# Mutating a minibinder against a Leucobacter TetR/AcrR regulator

Our target is a TetR/AcrR family transcriptional regulator from Leucobacter.

Target sequence: MISEFGVEGLRVRRLAAAAGVSPPLVSYHYPDQATLIESVHRELVLDYFVYRESAANAASGPVEKLRACARAGLPPAVDPALVAPLFELHGLARRHSKHAEAMSGLWHSEHALYLGIIEAGVREGVFSLVRSASDVAGTLLALEDGLALHLVGDNNSMSGEWALGTLLHTAALELGCPELEHSSLLP

Starting binder: MRRRRTWRIIYRYAAYRFIRKARGKPDIPPEIVREAFRLAERAAEDPAGEEEFYDFLERVRRS

The two are predicted to dock like this:
């Protein structure tokens, strides 16, 4: 006979299956909401980063890779359903090491993605640096996070087009590469 | 409050994964996407909404 606590466990198992998330093996008979949300956080991070990495990898050359990476970090190109919960889950990081690990890992992966593109552009002579590539990558991520936060808040004060343009304008200045804001047009 | 917010995140993610999985087929109509998220919100608030959410996903999967 299933106890009252077993009813929640069944709900968790059914929902984990619907989400395509493997329940943690912490409790054979009673996985709980806390372990489920930790698993969801890890999968959200993976879904989000894989989307970004794939978009960048599909583009040819550092200028287009940077544009693709930037576009993929912002709604509506990235699904708000991935981005909004990442901001909500960020609040759990201070008190829960697993959530902190997920957010820290995501930041590191995104920074490395931008850094690699920037370094390739420098090697090819299409980007020029006035400060470290690592600092530029961090600047772009910080600006992107601020823009994405407003976009997922569904406010009418900021359009996705303006947000992406703002991010690419900053990148163009930082990297000495005006082409970053004019990719589809010739002068 | 924290518990309700966590359920909302989980149900919404389940809807997202369902829609992403269905993208191996023709584009899903926006009204189907909107309804999936609406039912996810209801399921997070009320057990009765849970069955409607799962029934909806099954109908879409079969169509």
């Amino acid at each position: 006979m299933i106890s009252e606590f077993g009813v929640e466990g069944l709900r968790v198992r059914r929902l984990a299956a619907a989400a395509g998330v493997s329940p943690p093996l912490v409790s054979y008979h009673y996985p709980d909401q806390a372990t489920l949300i930790e698993s969801v956080h890890r999968e959200l991070v993976l879904d989000y980063f894989v989307y970004r990495e794939s978009a960048a990898n599909a583009a040819s050359g550092p200028v287009e890779k940077l544009r693709a990476c930037a576009r993929a970090g912002l709604p509506p190109a990235v699904d708000p359903a991935l981005v909004a919960p990442l901001f909500e889950l960020h609040g759990l990081a201070r008190r829960h090491s697993k959530h902190a690990e997920a957010m820290s890992g995501l930041w590191h992966s995104e920074h490395a993605l931008y850094l690699g593109i920037i370094e390739a552009g420098v090697r090819e002579g299409v980007f020029s640096l006035v400060r470290s590539a690592s600092d530029v990558a961090g600047t772009l991520l910080a600006l992107e996070d601020g823009l994405a936060l407003h976009l997922v808040g569904d406010n009418n004060s900021m359009s996705g087009e303006w947000a992406l343009g703002t991010l690419l304008h900053t990148a163009a200045l930082e990297l000495g590469c005006p082409e970053l804001e004019h990719s589809s047009l010739l002068p | 409050m924290r518990r309700r917010r966590t359920w909302r995140i989980i149900y919404r993610y389940a809807a997202y994964r369902f829609i992403r999985k269905a993208r191996g087929k023709p584009d899903i109509p926006p009204e189907i996407v909107r309804e999936a998220f609406r039912l996810a919100e209801r399921a997070a608030e009320d057990p009765a909404g849970e069955e409607e959410f799962y029934d909806f996903l099954e109908r879409v999967r079969r169509s």

Every structure and every change in binding you hear about here is computed, and none is measured.

## Step 1: Tyr54Ala

We begin in the binder's third helix, where Tyr54 rests against the target's Arg14 and hydrogen-bonds to the backbone of its Leu15. The predicted affinity of the Tyr54Ala variant comes out far behind that of the parent sequence, our best design so far, which here is the starting binder.

No reliable bound structure emerges. Alanine has neither the ring nor the hydroxyl, so it probably gives up both the packing and the hydrogen bond.

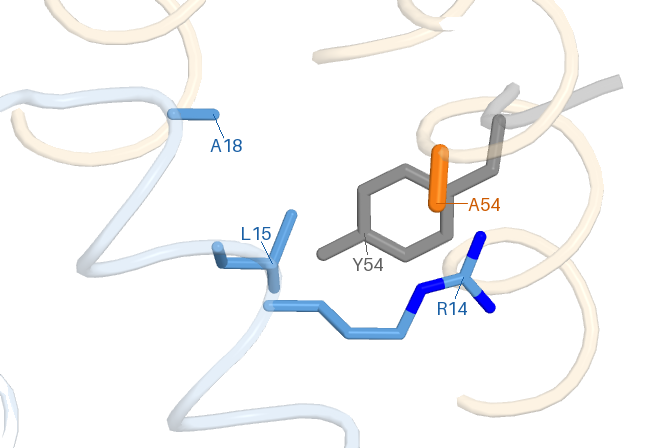
Tyr54Ala near the target's Arg14, Leu15 and Ala18, with the old side chain gray, the new one orange and target residues blue. Throughout, dashed lines are the polar contacts of just the one model drawn; only those that persist from model to model count as bonds in the text.

## Step 2: Trp7Ile/Arg23Ile

Trp7, in the binder's first helix, lies against the target's Arg11, Leu15 and Gln33, while Arg23 has no lasting contact. Basically, Trp7Ile/Arg23Ile pushes predicted binding sharply downward.

The binder's placement becomes uncertain. I suspect that isoleucine cannot cover the surface a broad indole does, but the two mutations are not separated.

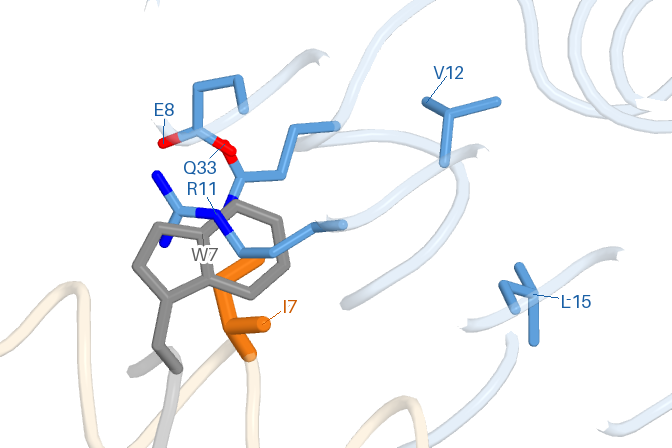
Trp7Ile beside the target's Glu8, Arg11, Val12, Leu15 and Gln33.

## Step 3: Arg3Phe/Tyr16Trp/Glu50Gly/Tyr54Gln

Arg3 forms a salt bridge with the target's Glu8 and a backbone hydrogen bond to its Gln33. Tyr16 touches the target's Asp79 and Leu82, Glu50 grazes its Arg11, and Tyr54 sits on its Arg14. Carrying these four mutations, the binder forms a predicted interaction far weaker than the parent's.

We get no dependable complex. Losing the Tyr54 ring echoes step 1, though the lost charge, the larger aromatic or a glycine within a helix could all contribute.

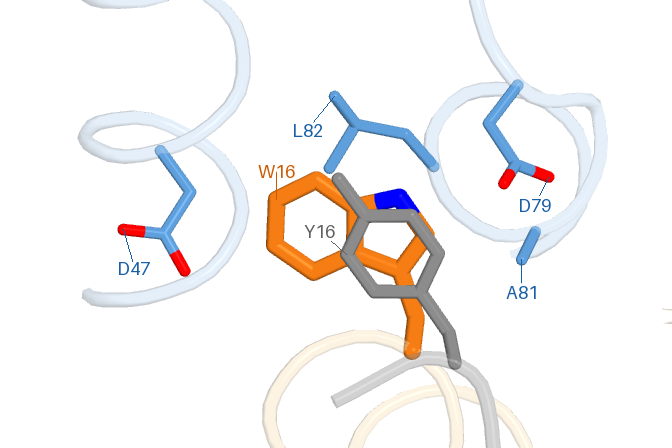
Tyr16Trp with the target's Asp47, Asp79, Ala81 and Leu82.

## Step 4: Arg3Lys/Arg20Gln/Ala44Met/Glu51Pro

Arg3 pairs with the target's Glu8, and Glu51 with its Arg14. Ala44 just brushes the target's Arg11, and Arg20 has no regular partner. The status of this variant: predicted affinity greatly diminished versus the parent sequence.

The binding mode is unresolved. Proline both removes a salt bridge and tends to break helices, which makes it a plausible culprit, but only one of four.

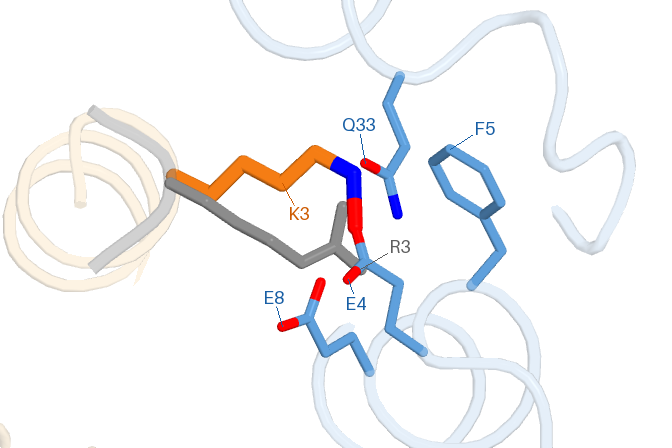
Arg3Lys near the target's Glu4, Phe5, Glu8 and Gln33.

## Step 5: Glu51Gln/Tyr54Thr

Both of these binder residues meet the target's Arg14, Glu51 through charge and Tyr54 through packing. We look at Glu51Gln/Tyr54Thr, and the prediction is that it reduces binding.

The drop is plain, though less severe than the earlier ones, and no position for the binder can be trusted. Neutral glutamine and short threonine probably loosen the hold on that arginine.

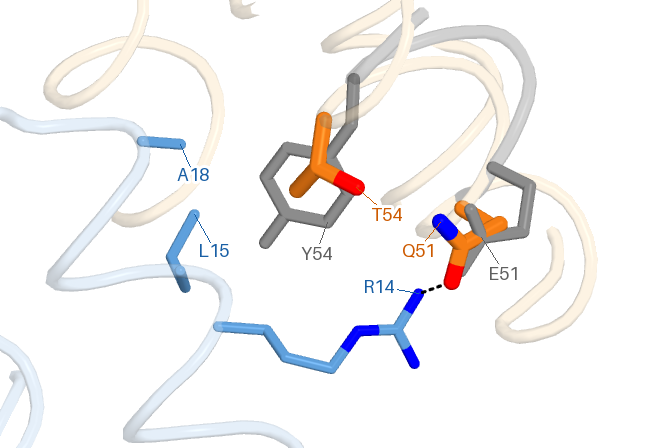
Tyr54Thr and Glu51Gln facing the target's Arg14, Leu15 and Ala18.

## Step 6: Ala14Met

Back in the first helix, the binder's Ala14 nestles against the target's Ala18 and Ala19. Adding Ala14Met should make binding much weaker, by prediction.

No convincing complex forms. Where alanines meet, helices can approach very closely, and there is probably no room for methionine.

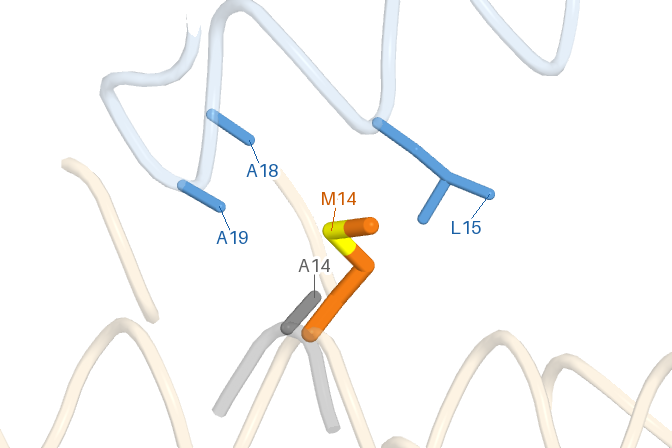
Ala14Met opposite the target's Leu15, Ala18 and Ala19.

## Step 7: Glu50Gln

Glu50, in the binder's third helix, makes only glancing contact with the target's Arg11. Set against the parent sequence, the predicted affinity of Glu50Gln comes out far ahead, and we carry it forward.

Gln50 now packs against that arginine. Notice that we have removed a negative charge beside a positive one, so simple charge matching would mislead us. A neutral amide may be easier to tuck into the interface, although one firmer contact hardly explains so large a gain.

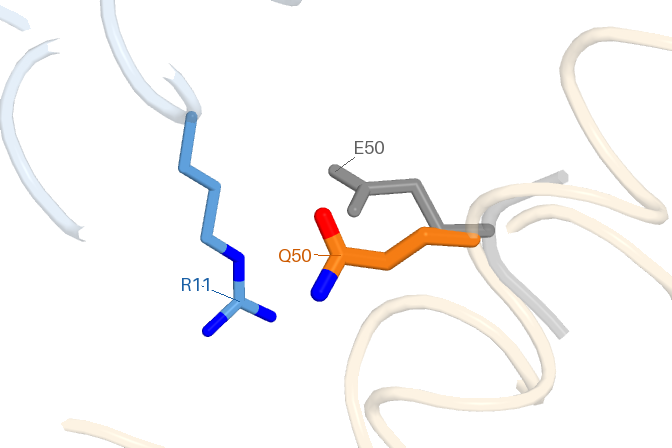
Glu50Gln next to the target's Arg11.

## Step 8: Tyr11Phe

The binder's Tyr11 hydrogen-bonds to the target's Arg11 and leans on both that residue and the target's Leu15. Basically, Tyr11Phe sends computed binding steeply downward.

Phe11 keeps only the Leu15 contact. The binder's Gln50 picks up a hydrogen bond to Arg11, while its Arg3 and Ala14 lose some packing. The only chemical difference is a hydroxyl, so that group appears to anchor the ring to the arginine.

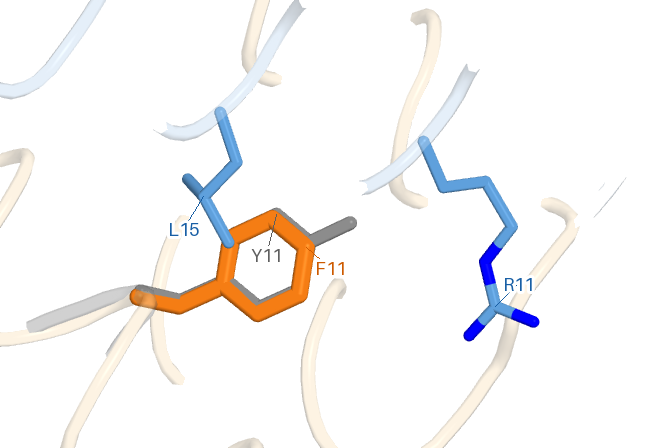
Tyr11Phe with the target's Arg11 and Leu15.

## Step 9: Arg3Ser/Tyr54Phe

In this parent, Arg3 bridges to the target's Glu8 and both touches and hydrogen-bonds to its Gln33. Tyr54 still engages the target's Arg14 and Leu15 backbone. With Arg3Ser/Tyr54Phe, the modelled interaction is weaker than the parent's.

Ser3 keeps the backbone bond and adds its own hydrogen bond to Gln33, but the salt bridge is gone. Phe54 packs against Arg14 and Leu15 without a hydrogen bond. Either polar loss could account for the result.

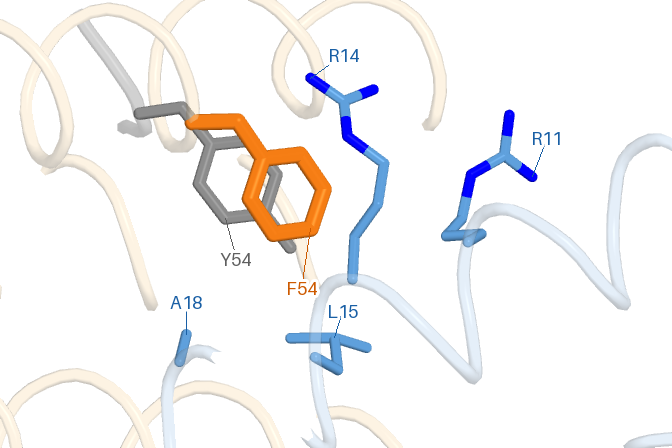
Tyr54Phe among the target's Arg11, Arg14, Leu15 and Ala18.

## Step 10: Ile10Ala

The binder's Ile10 sits in a hydrophobic patch made of the target's Leu15, Leu36, Ile37 and Val40. The status of Ile10Ala: predicted affinity about the same, so the parent sequence stays.

Ala10 reaches only Leu15. Elsewhere, the binder's Tyr13 and Arg17 gain contacts with the target's Ala19, and its Thr6 trades packing for a hydrogen bond to Gln33. The helix may resettle enough to make up for the missing bulk.

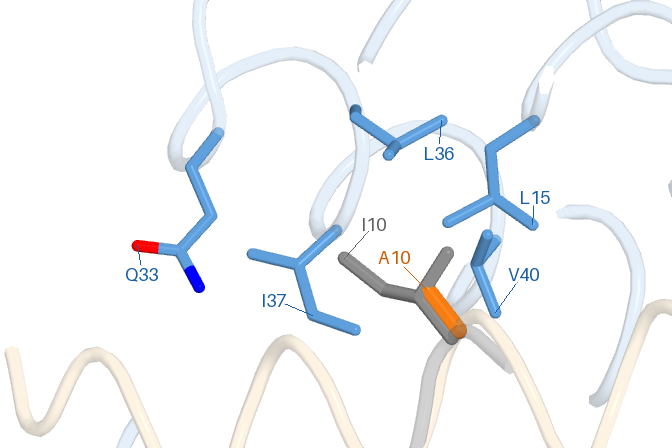
Ile10Ala against the target's Leu15, Gln33, Leu36, Ile37 and Val40.

## Step 11: Arg3Leu

Now we change only Arg3, the partner of the target's Glu8 and Gln33. We look at Arg3Leu, and the predicted call is a large reduction in binding.

Leu3 preserves both the packing and the backbone bond to Gln33. What disappears is the salt bridge, which suggests that the pairing with Glu8 is this side chain's main contribution.

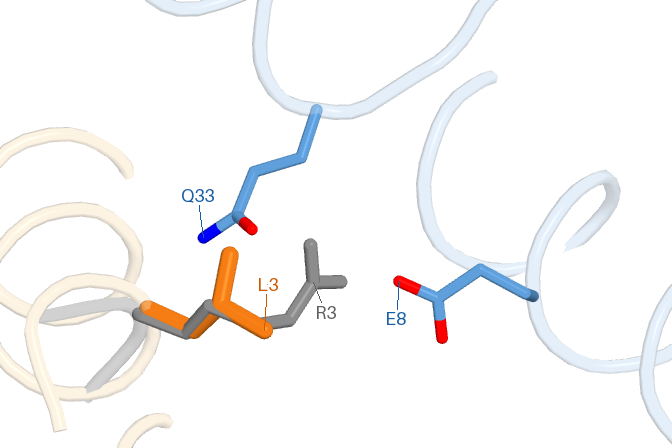
Arg3Leu beside the target's Glu8 and Gln33.

## Step 12: Leu57Ile

Leu57, in the binder's third helix, has no sustained contact with the target. Adding Leu57Ile is expected to make binding much weaker.

The bound arrangement becomes uncertain, and interface contacts do not tell us why. Any effect is presumably indirect, perhaps through the packing of the binder's own helices.

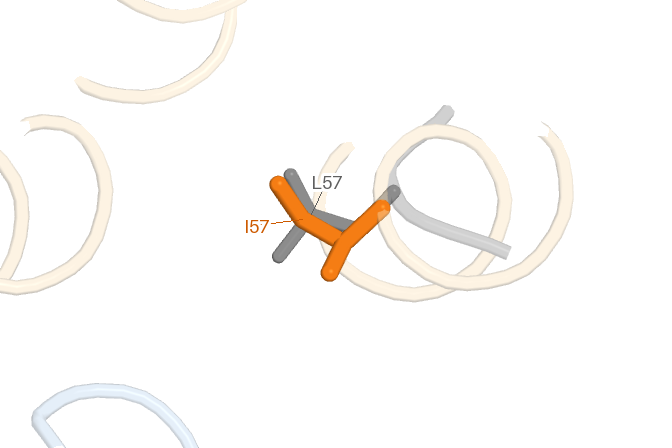
Leu57Ile, with no target residue close enough to draw.

## Step 13: Arg2Ser/Thr6Gly/Ile10Ala/Leu57Ile

Arg2 and Leu57 make no regular target contacts. Thr6 touches the target's Gln33 and Ile37, and Ile10 occupies the hydrophobic patch. The predicted affinity of this variant comes out ahead of the parent's, and all four mutations go forward.

Ser2 grazes Gln33, Gly6 skims Gln33 and Ile37, and Ala10 touches Leu15 and Leu36. The binder's Tyr13 gains a hydrogen bond to the target's Glu43 backbone and packing on its Asp47, while the binder's Arg17 bonds to the Ala19 backbone. Smaller side chains may let the helix seat differently, but no single mutation earns the credit. Ile57, so costly alone, is tolerated in this company.

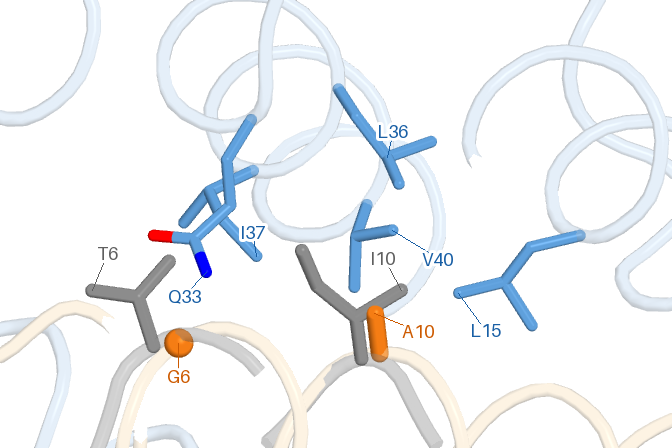
Ile10Ala and Thr6Gly with the target's Leu15, Gln33, Leu36, Ile37 and Val40.

## Step 14: Ile9Glu/Ala14Leu

The binder's Ile9 rests on the target's Glu88 and Leu89, and its Ala14 on the target's Ala18 and Ala19. Basically, Ile9Glu/Ala14Leu drives predicted binding far downward.

The binder shifts. Glu9 lies against Pro85 and Glu88, Leu14 meets Ala19 and Val40, and the binder's Arg3 loses its bonds to Glu8 and Gln33. Crowding at position 14 would agree with step 6, though placing an acid beside Glu88 could hurt too.

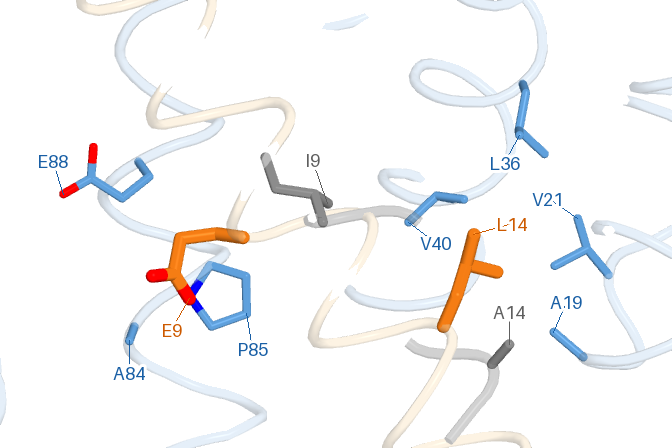
Ile9Glu and Ala14Leu near the target's Ala19, Val21, Leu36, Val40, Ala84, Pro85 and Glu88.

## Step 15: Tyr11Phe

In the current parent, Tyr11 hydrogen-bonds to the target's Arg11 and packs against its Leu15. Carrying Tyr11Phe, the binder forms a far weaker predicted interaction.

The Leu15 contact survives and the hydrogen bond does not. The binder's Pro47 also leaves Arg11, and its Tyr13 stops packing on Asp47. The same result in two backgrounds strengthens the case for the hydroxyl.

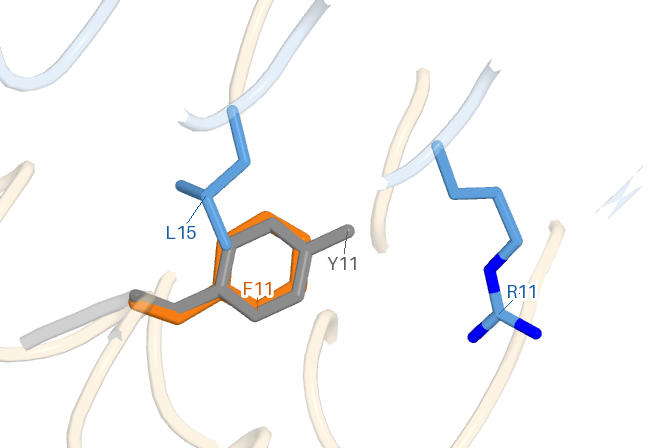
Tyr11Phe facing the target's Arg11 and Leu15.

## Step 16: Tyr11Glu/Pro47Asp

Tyr11 and Pro47, the latter in the binder's third helix, both contact the target's Arg11. The status of Tyr11Glu/Pro47Asp: computed affinity greatly diminished versus the parent sequence.

No trustworthy complex appears. Acids might seem natural partners for arginine, but they apparently cannot replace the tyrosine's bond and the packing of these two rings.

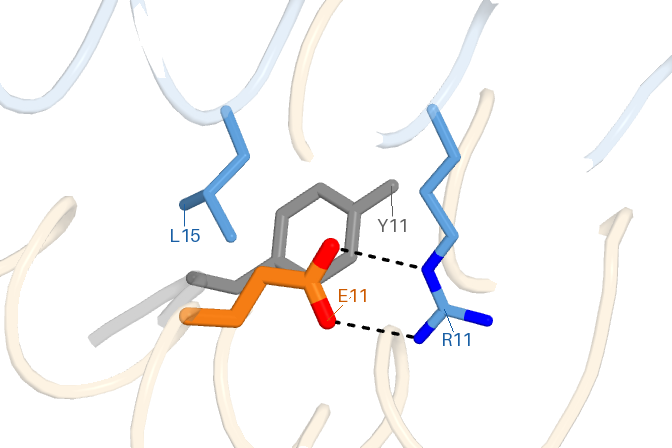
Tyr11Glu near the target's Arg11 and Leu15.

## Step 17: Phe18Leu/Pro26Arg

Neither Phe18, in the binder's first helix, nor Pro26, in the following loop, keeps contact with the target. We look at Phe18Leu/Pro26Arg, and the prediction is that it enhances binding, so both mutations are kept.

The new residues also stay off the target. However, the binder's Arg23 gains a salt bridge to the target's Asp79, while its Pro47 loses touch with Arg11. The end of the helix may be repositioned, by either mutation or both.

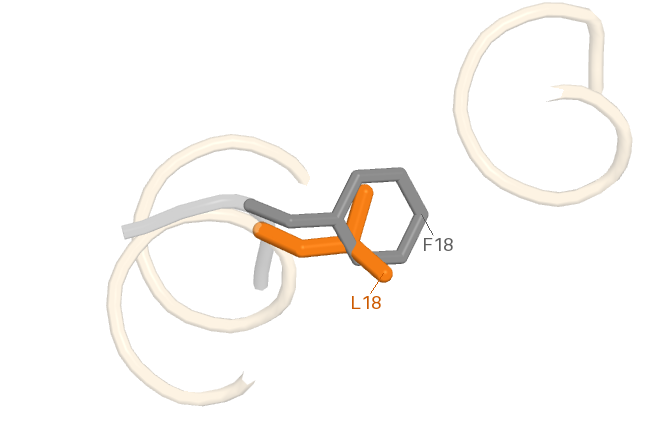
Phe18Leu, with no target residue near enough to be shown.

## Step 18: Arg3Glu/Tyr11Phe/Gln50Asp/Arg61Ala

Arg3 pairs with the target's Glu8, Tyr11 and Gln50 engage its Arg11, and Arg61 hydrogen-bonds to its Ala18 backbone. Adding these four mutations should make predicted binding much weaker, and the parent sequence stands.

Glu3 puts like charges together, Phe11 packs without its hydrogen bond, and Ala61 loses contact. Asp50 does form a salt bridge to Arg11, but the binder's Arg17, Arg20 and Arg23 lose theirs to the target's Glu43, Asp47 and Asp79. The damage fits what we know of positions 3 and 11, though we cannot apportion it.

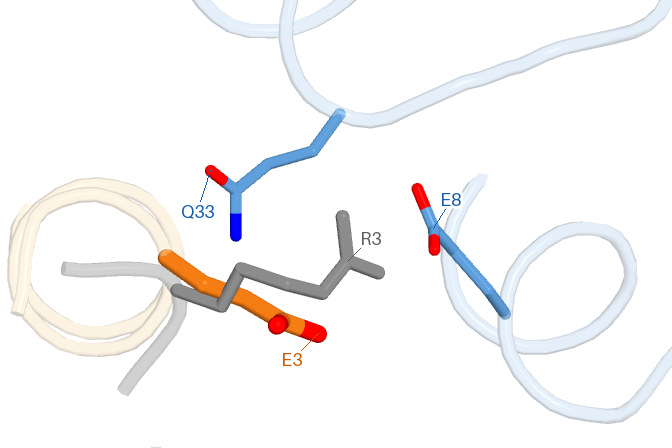
Arg3Glu with the target's Glu8 and Gln33.

## The best design

The best design comes from step 17 and carries Arg2Ser/Thr6Gly/Ile10Ala/Phe18Leu/Pro26Arg/Glu50Gln/Leu57Ile. It is predicted to bind far better than the starting binder, with a confidently modelled interface.

Final sequence: MSRRRGWRIAYRYAAYRLIRKARGKRDIPPEIVREAFRLAERAAEDPAGQEEFYDFIERVRRS

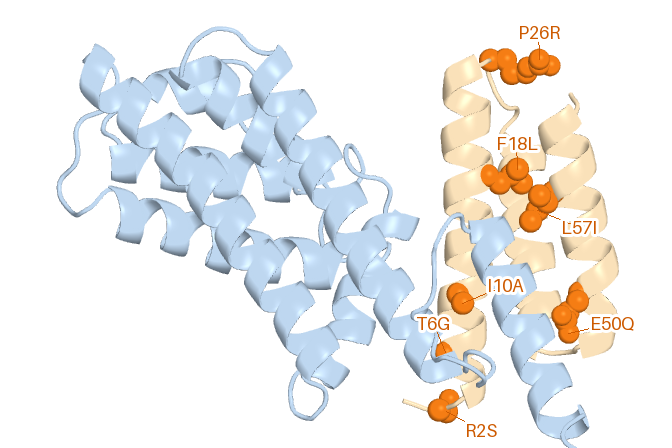
The whole final complex, with the target pale blue, the binder pale orange and side chains that differ from the start as orange spheres.

## What this target wants

The predictions favor a binder whose first helix presents Arg3 to the target's Glu8, a tyrosine hydroxyl at position 11 to its Arg11, and a small Ala14 to its Ala18 and Ala19. On the third helix, they favor neutral Gln50 against the target's Arg11 and Tyr54 against its Arg14 and Leu15 backbone. Each of these preferences has a single mutation behind it.

With less direct evidence, they favor keeping the binder's broad Trp7, hydrophobic Ile9 and acidic Glu51. The final model also places the binder's Tyr13 by the target's Val40, Glu43, Leu44 and Asp47, and binder arginines opposite the target's Glu43, Asp47, Asp79 and Glu88. Small residues are acceptable at binder positions 6 and 10 in this design.

The predictions argue against bulk at position 14, against losing the Arg3 salt bridge, the Tyr11 hydroxyl or the Tyr54 ring, and against assuming that an acid is the best partner for the target's Arg11. They also favor judging even noncontacting positions, such as 57, in the context of the whole sequence.